The target is Activator of Hsp90 ATPase homologue 1/2-like C-terminal domain-containing protein, from Listeriaceae.

Target sequence: MQEKYQKITDTSGIMTFELELDSKIAKVWELIATTKGFAQWFPELSVGESGVDGLILFDFGNGEYEEMTITVYEPKSILEYTWDKNRVRFQLTDQGEKTTLRFTEEINELTTHTPRDISGWHMCLQKIQGILENKDVSFTEDEFLALFDKYQALMN

Starting minibinder: MPFLSRSARRELRGFRPVFRAFFGVPVAVLLPALDAMAGMSDREAIRYAFSFARRKKEERERRRR

The two are predicted to dock like this:
Amino acid sequence: MQEKYQKITDTSGIMTFELELDSKIAKVWELIATTKGFAQWFPELSVGESGVDGLILFDFGNGEYEEMTITVYEPKSILEYTWDKNRVRFQLTDQGEKTTLRFTEEINELTTHTPRDISGWHMCLQKIQGILENKDVSFTEDEFLALFDKYQALMN
Amino acid sequence: MPFLSRSARRELRGFRPVFRAFFGVPVAVLLPALDAMAGMSDREAIRYAFSFARRKKEERERRRR
């Protein structure tokens, strides 16, 4: 997986992850853009309504939900939705038997907690790759801390 | 249920992608820990969250028996 941070201002930037997935694009889309897919790697998320101006829901498990607005929806190509003050985008490129996934987070408000969020997305992307390869992916506390230190240094 | 405090919401934002998939427990189980983490450094908060989640997971497993 390739990782790149582009600083725009002291409080904004773009985090990019790019990886090759050993699966056809339709299967990757089902995993990243449907409630059934989310249940496998990010179970708090579900699709409330698909399409532009539709919703991704985050379930707190206490009767409360947070709503994220879908800002781009191109089946088997691009899903983008709001993420607090930021935006996350999943872009798929068809490579035949494989799929290139480019994940970006457009960071409009960089905070001291942003490296934790990005470390979580790193782990999610590895989980997605693992699911498509029939591998269990887990991270220890120390592995998470190492990711946090890496991204904190990168985003300085 | 009352809304999360501002400090708890700030801590939650830094962990949203990791809850059930990696902590192994629902977000609701971890909500009581979020306010305690607000006074910690990021490293301390991460360690606390993993330790808290591990204890809650073990408690749940014991109750099944």

The structures and binding effects described here, however plausible, are computed rather than measured.

## Design 1: R16A

Binder R16, in helix 1, lies against target F58 and W83 and forms salt bridges with E66 and D84. What does R16A do?

Predicted affinity increases, and this becomes the running best. A16 touches target F42, E44 and F58, while binder L4 gains a backbone hydrogen bond to target E64 and binder R6 pairs with target D84. A small side chain probably lets the helix settle better against this aromatic surface.

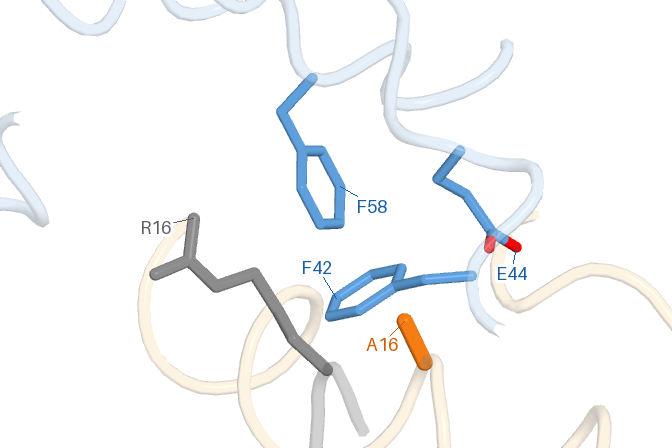
R16A beside target F42, E44 and F58, with the old binder laid onto the new pose (old side chain gray, new orange, target residues blue). Only one of the repeated predictions is pictured each time, with dashes for its possible hydrogen bonds; the description keeps to bonds found in a majority of the models.

## Design 2: R9I

Binder R9, in helix 1, touches target F60 and pairs with E66. How does R9I compare?

It is inferior by the score, so R9 stays. Isoleucine still touches target F60 but loses the salt bridge, and binder L31 leaves target N62. A positive charge may suit this acidic neighborhood better.

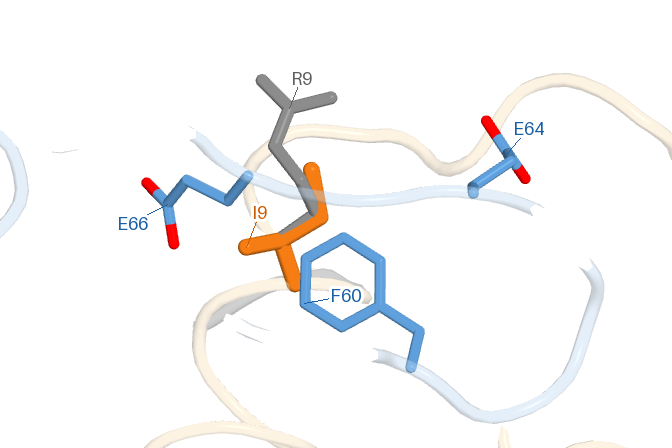
R9I with target F60, E64 and E66.

## Design 3: L12N

Binder L12, in helix 1, also rests on target F60. What follows from L12N?

The modelled interaction gets much weaker, and the mutation is dropped. Asparagine still reaches target F60, but a polar amide is probably a poor substitute for leucine against an aromatic ring.

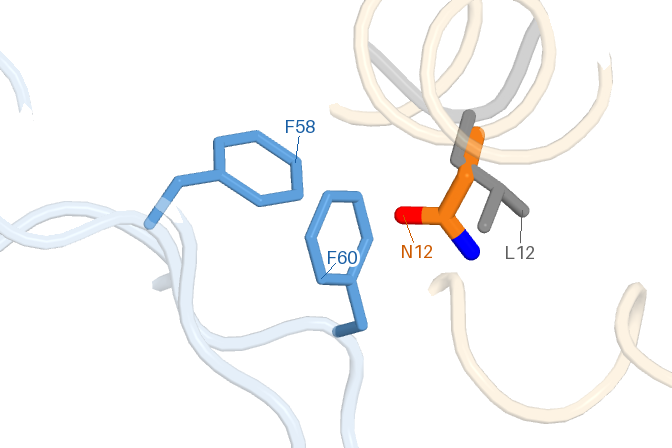
L12N with target F58 and F60.

## Design 4: F22V+D42E

Binder F22, in helix 1, touches target M123, S138, F139 and T140. Binder D42, in helix 3, pairs with target R116 and touches F148. How does F22V+D42E fare?

The modelled interaction gets stronger, and both mutations carry forward. V22 lies along target F139, T140 and E141, and neighboring binder A21 gains a backbone hydrogen bond with target F139. E42 keeps aspartate's partners and adds a hydrogen bond to target H113. Less bulk at 22 or more reach at 42 could be responsible.

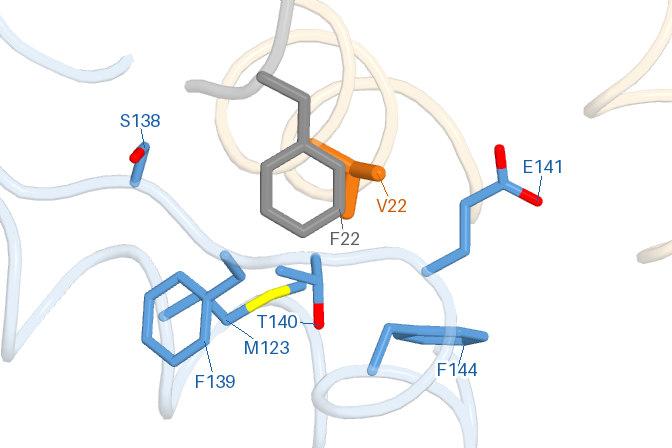
F22V with target M123, S138, F139, T140, E141 and F144.

## Design 5: L31I

Binder L31, in helix 2, touches target N62. Does L31I make a difference?

Predicted affinity is about the same, and the running best stands. Isoleucine keeps that contact, which seems insensitive to where the side chain branches.

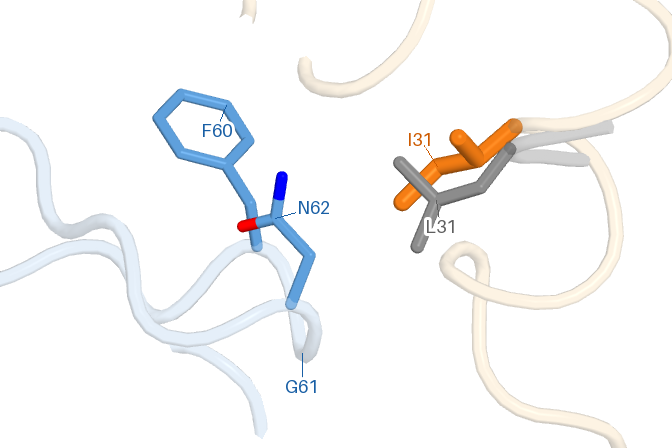
L31I with target F60, G61 and N62.

## Design 6: R13L

Binder R13, in helix 1, lies against target F58 and W83 and pairs with E66 and D84. What happens with R13L?

The modelled interaction holds steady, and R13 is retained. Leucine keeps only the aromatic contacts. Binder R6 picks up a salt bridge to target E66, which may compensate.

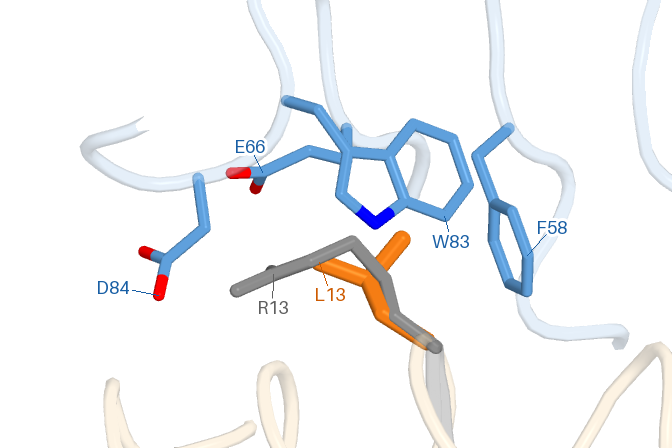
R13L with target F58, E66, W83 and D84.

## Design 7: A21F+V22E+P26Y

Binder A21 touches target M123 and bonds to the F139 backbone, binder V22 meets target F139 through E141, and the binder's loop residue P26 grazes target E44. What comes of A21F+V22E+P26Y?

Predicted affinity decreases sharply, and all three are discarded. F21 reaches target W41, M123 and K127 but loses the backbone bond. E22 keeps only target F139, and Y26 rests on target E44. A bulky ring at 21 or an acid near target E141 may disturb the fit, though neither is tested alone.

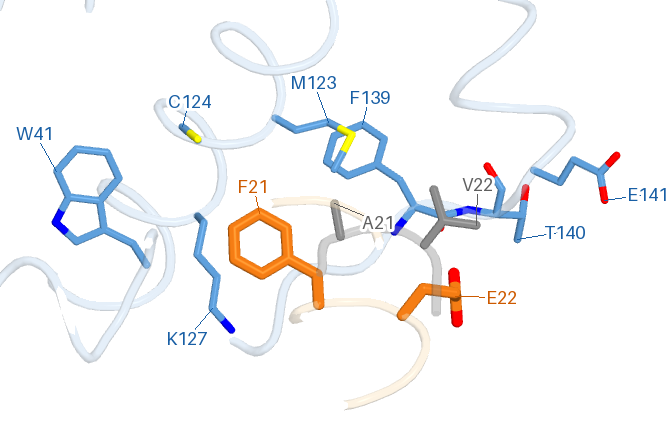
A21F+V22E with target W41, M123, K127, F139 and E141.

## Design 8: E11T

Binder E11, in helix 1, forms a salt bridge with target R116. How does E11T compare?

It is level by the score and is not adopted. Threonine hardly reaches target R116, so this bridge appears dispensable, perhaps because binder E42 pairs with the same arginine.

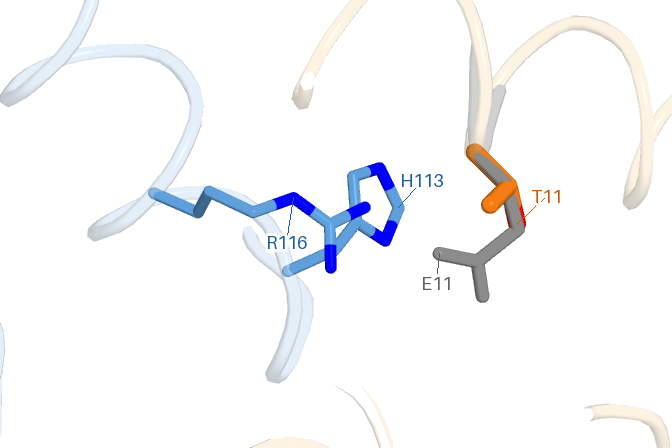
E11T with target H113 and R116.

## Design 9: V27Q+A28Q

In helix 2, binder V27 touches target E44 and makes a backbone hydrogen bond to it, while binder A28 skims target F60 and G61. What does V27Q+A28Q do?

The modelled interaction gets weaker, so neither is kept. Q27 touches target E44 and F58 and bonds to the backbone of D59 and F60, while Q28 meets target G61. These contacts may not repay the lost bond to target E44 and the cost of taking water from two amides.

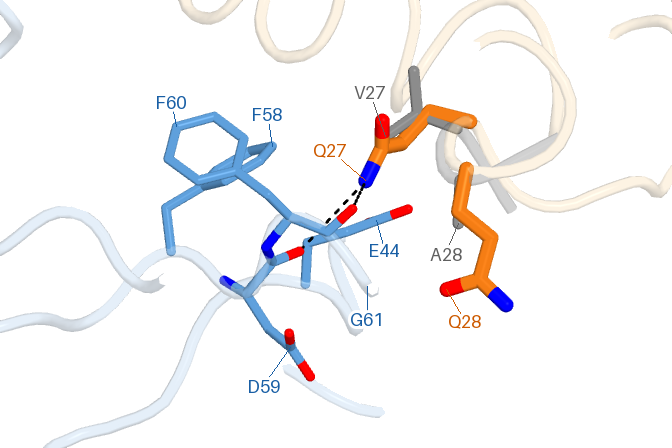
V27Q+A28Q with target E44, F58, D59, F60 and G61.

## Design 10: V18T+E42Q+R43V

Binder V18, in helix 1, touches target M123 and F144. In helix 3, binder E42 engages target H113, R116 and F148, and binder R43 pairs with target D149. Where does V18T+E42Q+R43V lead?

Predicted affinity barely moves, leaving the running best in place. T18 keeps valine's contacts, Q42 hydrogen-bonds to target H113 and R116, and V43 has no lasting partner. Hydrogen bonding may offset the lost salt bridges.

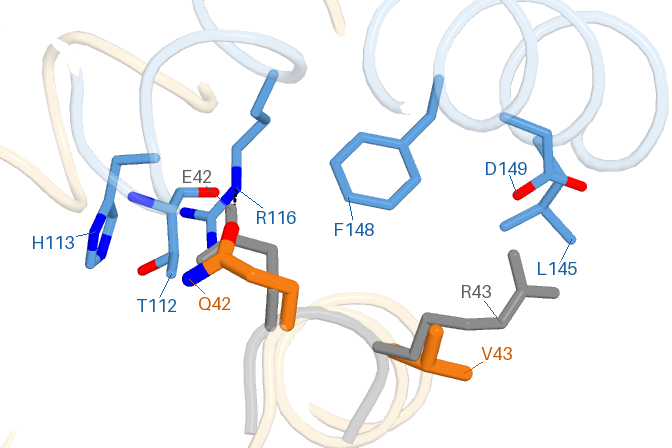
E42Q+R43V with target T112, H113, R116, F148 and D149.

## Design 11: F3P+A21L+F50L

The binder's loop residue F3 grazes target E64, binder A21 meets target M123 and F139, and binder F50, in helix 3, touches target E141 and F144. How does F3P+A21L+F50L fare?

It is superior by the score and becomes the running best. L21 keeps the backbone bond to target F139 while touching M123, C124 and K127. L50 sits on target F144 and L145, and P3 remains peripheral. Better hydrophobic fit by either leucine is plausible, but the credit cannot be divided.

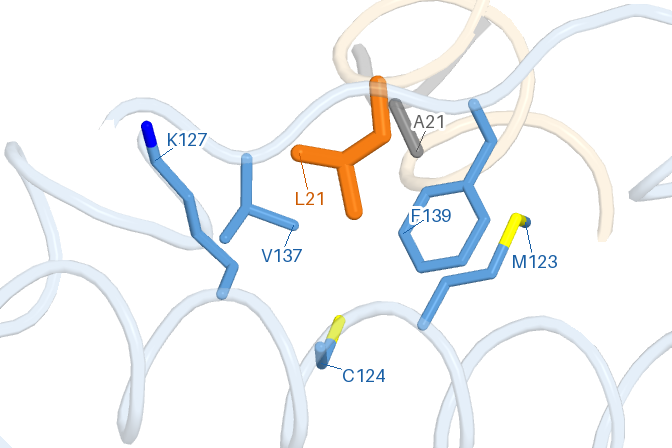
A21L with target M123, C124, K127, V137 and F139.

## Design 12: R9F+L21D+A28Y

Binder R9 now touches only target F60, binder L21 meets target M123, C124, K127 and F139, and binder A28 skims target F60 and G61. What follows from R9F+L21D+A28Y?

Predicted affinity decreases, and the design is set aside. F9 spreads over target F60 and E64 through E66, and Y28 meets target G61 and N62. D21 trades leucine's packing and backbone bond for a salt bridge to target K127, one possible source of the loss.

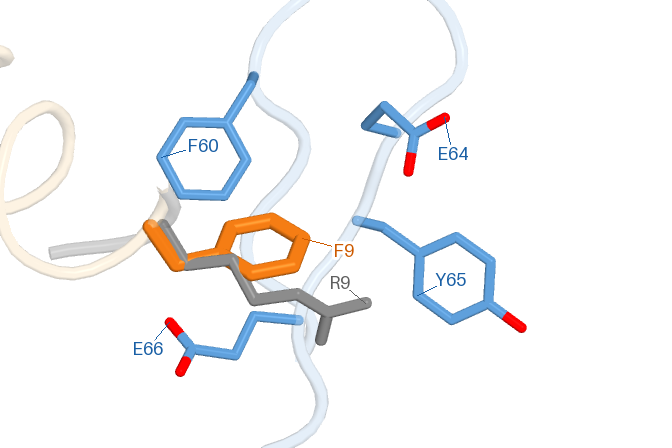
R9F with target F60, E64, Y65 and E66.

## Design 13: F15Y

Binder F15, in helix 1, lies against target R116. What does F15Y do?

The modelled interaction is essentially unchanged, so F15 stays. Tyrosine adds a hydrogen bond to target R116, which may simply replace one made with water.

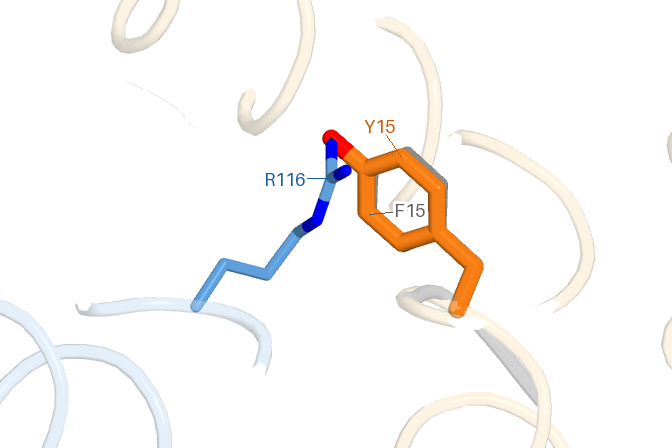
F15Y with target R116.

## Design 14: L4H+L31N

The binder's loop residue L4 touches target F60 and E64, with a backbone bond to the latter, and binder L31 touches target N62. How does L4H+L31N compare?

It roughly ties by the score and is not carried forward. H4 keeps leucine's contacts and adds a hydrogen bond to target N62, while N31 bonds to the backbone of target F60. Both sites seem to accept polar groups that find partners.

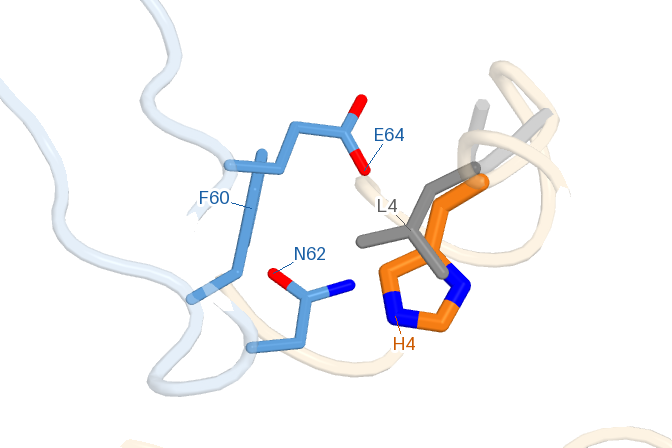
L4H with target F60, N62 and E64.

## Design 15: R6Q+R13E

Binder R6, in helix 1, pairs with target D84 and E109 beside K85. Binder R13 pairs with target E66 and D84 and touches F58 and W83. What happens with R6Q+R13E?

Predicted affinity stays about level, and both arginines remain in the running best. Q6 hydrogen-bonds to target D84, and E13 touches target F58 and F60, close to the like-charged E66. Binder R10 forms new salt bridges with target D84 and E109, possibly cushioning the change.

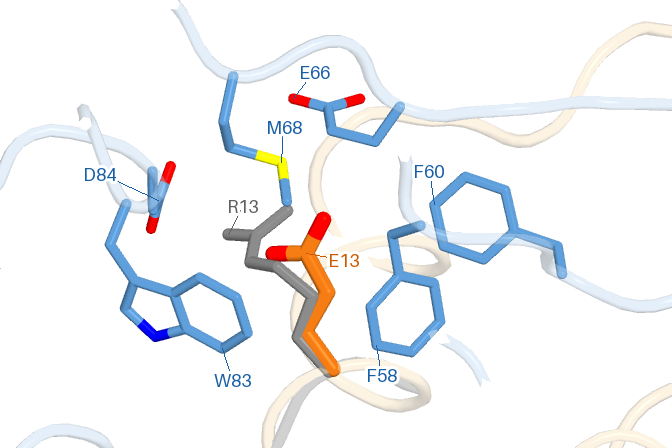
R13E with target F58, F60, E66, W83 and D84.

## Design 16: P3Y

Binder P3 only brushes target E64. Does P3Y matter?

The modelled interaction scarcely changes, and P3 stays. Tyrosine makes the same marginal contact, suggesting that this position contributes little.

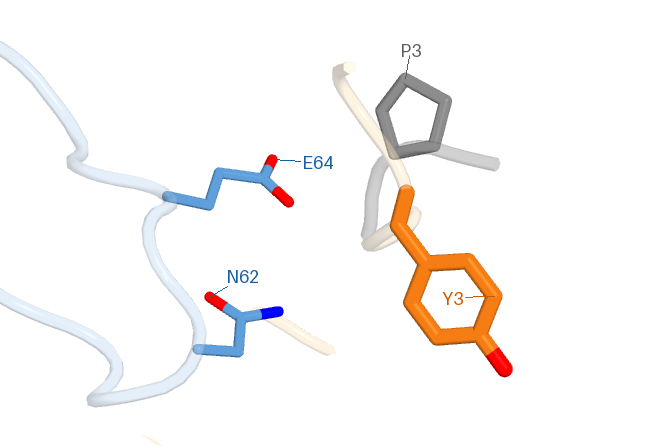
P3Y with target N62 and E64.

## Design 17: L4V+G14E+A16Y

Binder L4 touches target F60 and E64. In helix 1, binder G14 grazes target R116 and binder A16 sits against target F42 and F58. What comes of L4V+G14E+A16Y?

The design is far inferior by the score and is discarded. V4 loses target F60, and E14 pairs with target R116 but approaches the acidic D117. Y16 touches target F42 through E44 and C124 and bonds to the W41 and F42 backbone. Binder P17 loses target F42 and C124, and binder V18 loses target M123. Tyrosine may be displacing the helix, though the other mutations could share the blame.

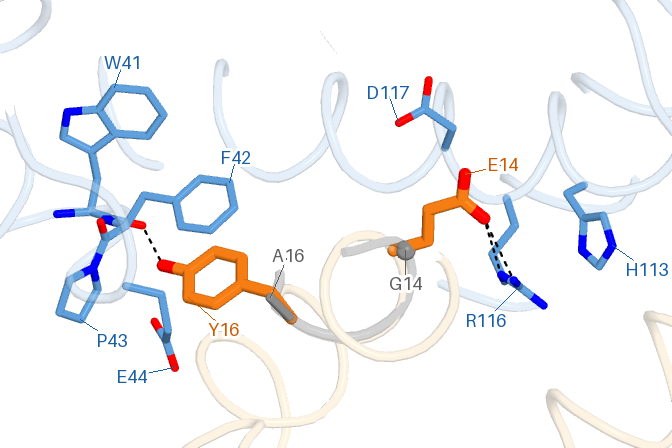
G14E+A16Y with target W41, F42, P43, E44, R116 and D117.

## Design 18: R9L+L50R

Binder R9 touches target F60, and binder L50 rests on target F144 and L145. Where does R9L+L50R lead?

The modelled interaction gets weaker, and neither is kept. L9 still touches target F60, while R50 leaves the hydrophobic patch to pair with target E141. Lost packing at 50, lost charge at 9, or both may explain the decline.

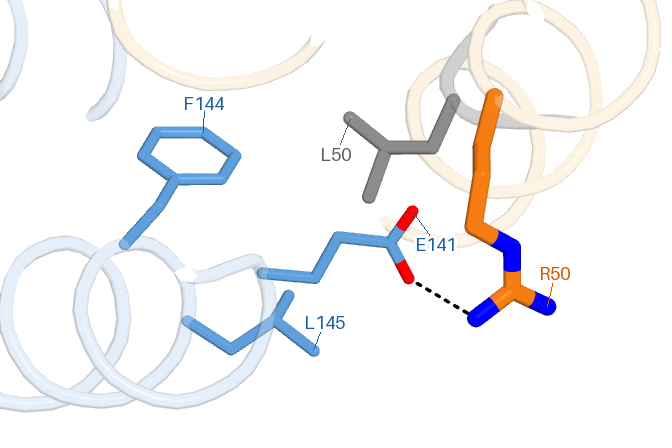
L50R with target E141, F144 and L145.

## What the predictions favor

The overall best is design 11, far superior to the start by the score. It carries F3P+R16A+A21L+F22V+D42E+F50L.

Final sequence: MPPLSRSARRELRGFAPVFRLVFGVPVAVLLPALDAMAGMSEREAIRYALSFARRKKEERERRRR

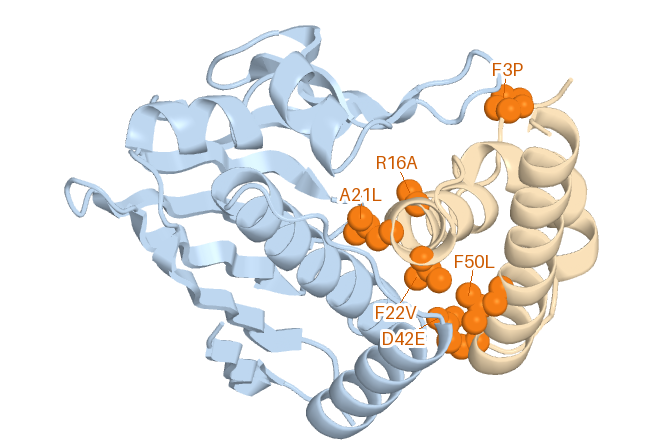
The final complex, with the target pale blue, the binder pale orange and side chains that differ from the start as orange spheres.

Binder helix 1 carries most of the modelled interface. The clearest preferences come from single mutations: small alanine at 16 against target F42 and F58, hydrophobic leucine at 12 against target F60, and arginine at 9 near target F60 and E66.

Combined mutations suggest, less certainly, that moderately sized aliphatic side chains suit binder positions 21, 22 and 50. Together with binder P17, V18 and I46, they cover the surface around target M123, C124, F139 and F144. The predictions also appear to favor keeping the backbone bond from position 21 to target F139, and glutamate or glutamine at 42 facing target H113 and R116.

Binder positions 3, 11, 13, 15 and 31 tolerate the replacements tried, and an extra hydrogen bond or salt bridge does not reliably raise predicted affinity. The predictions argue against a polar residue at 12 and a hydrophobic one at 9. More tentatively, they disfavor large rings at 16 or 21, acids at 21 or 22, arginine at 50, and paired glutamines at 27 and 28.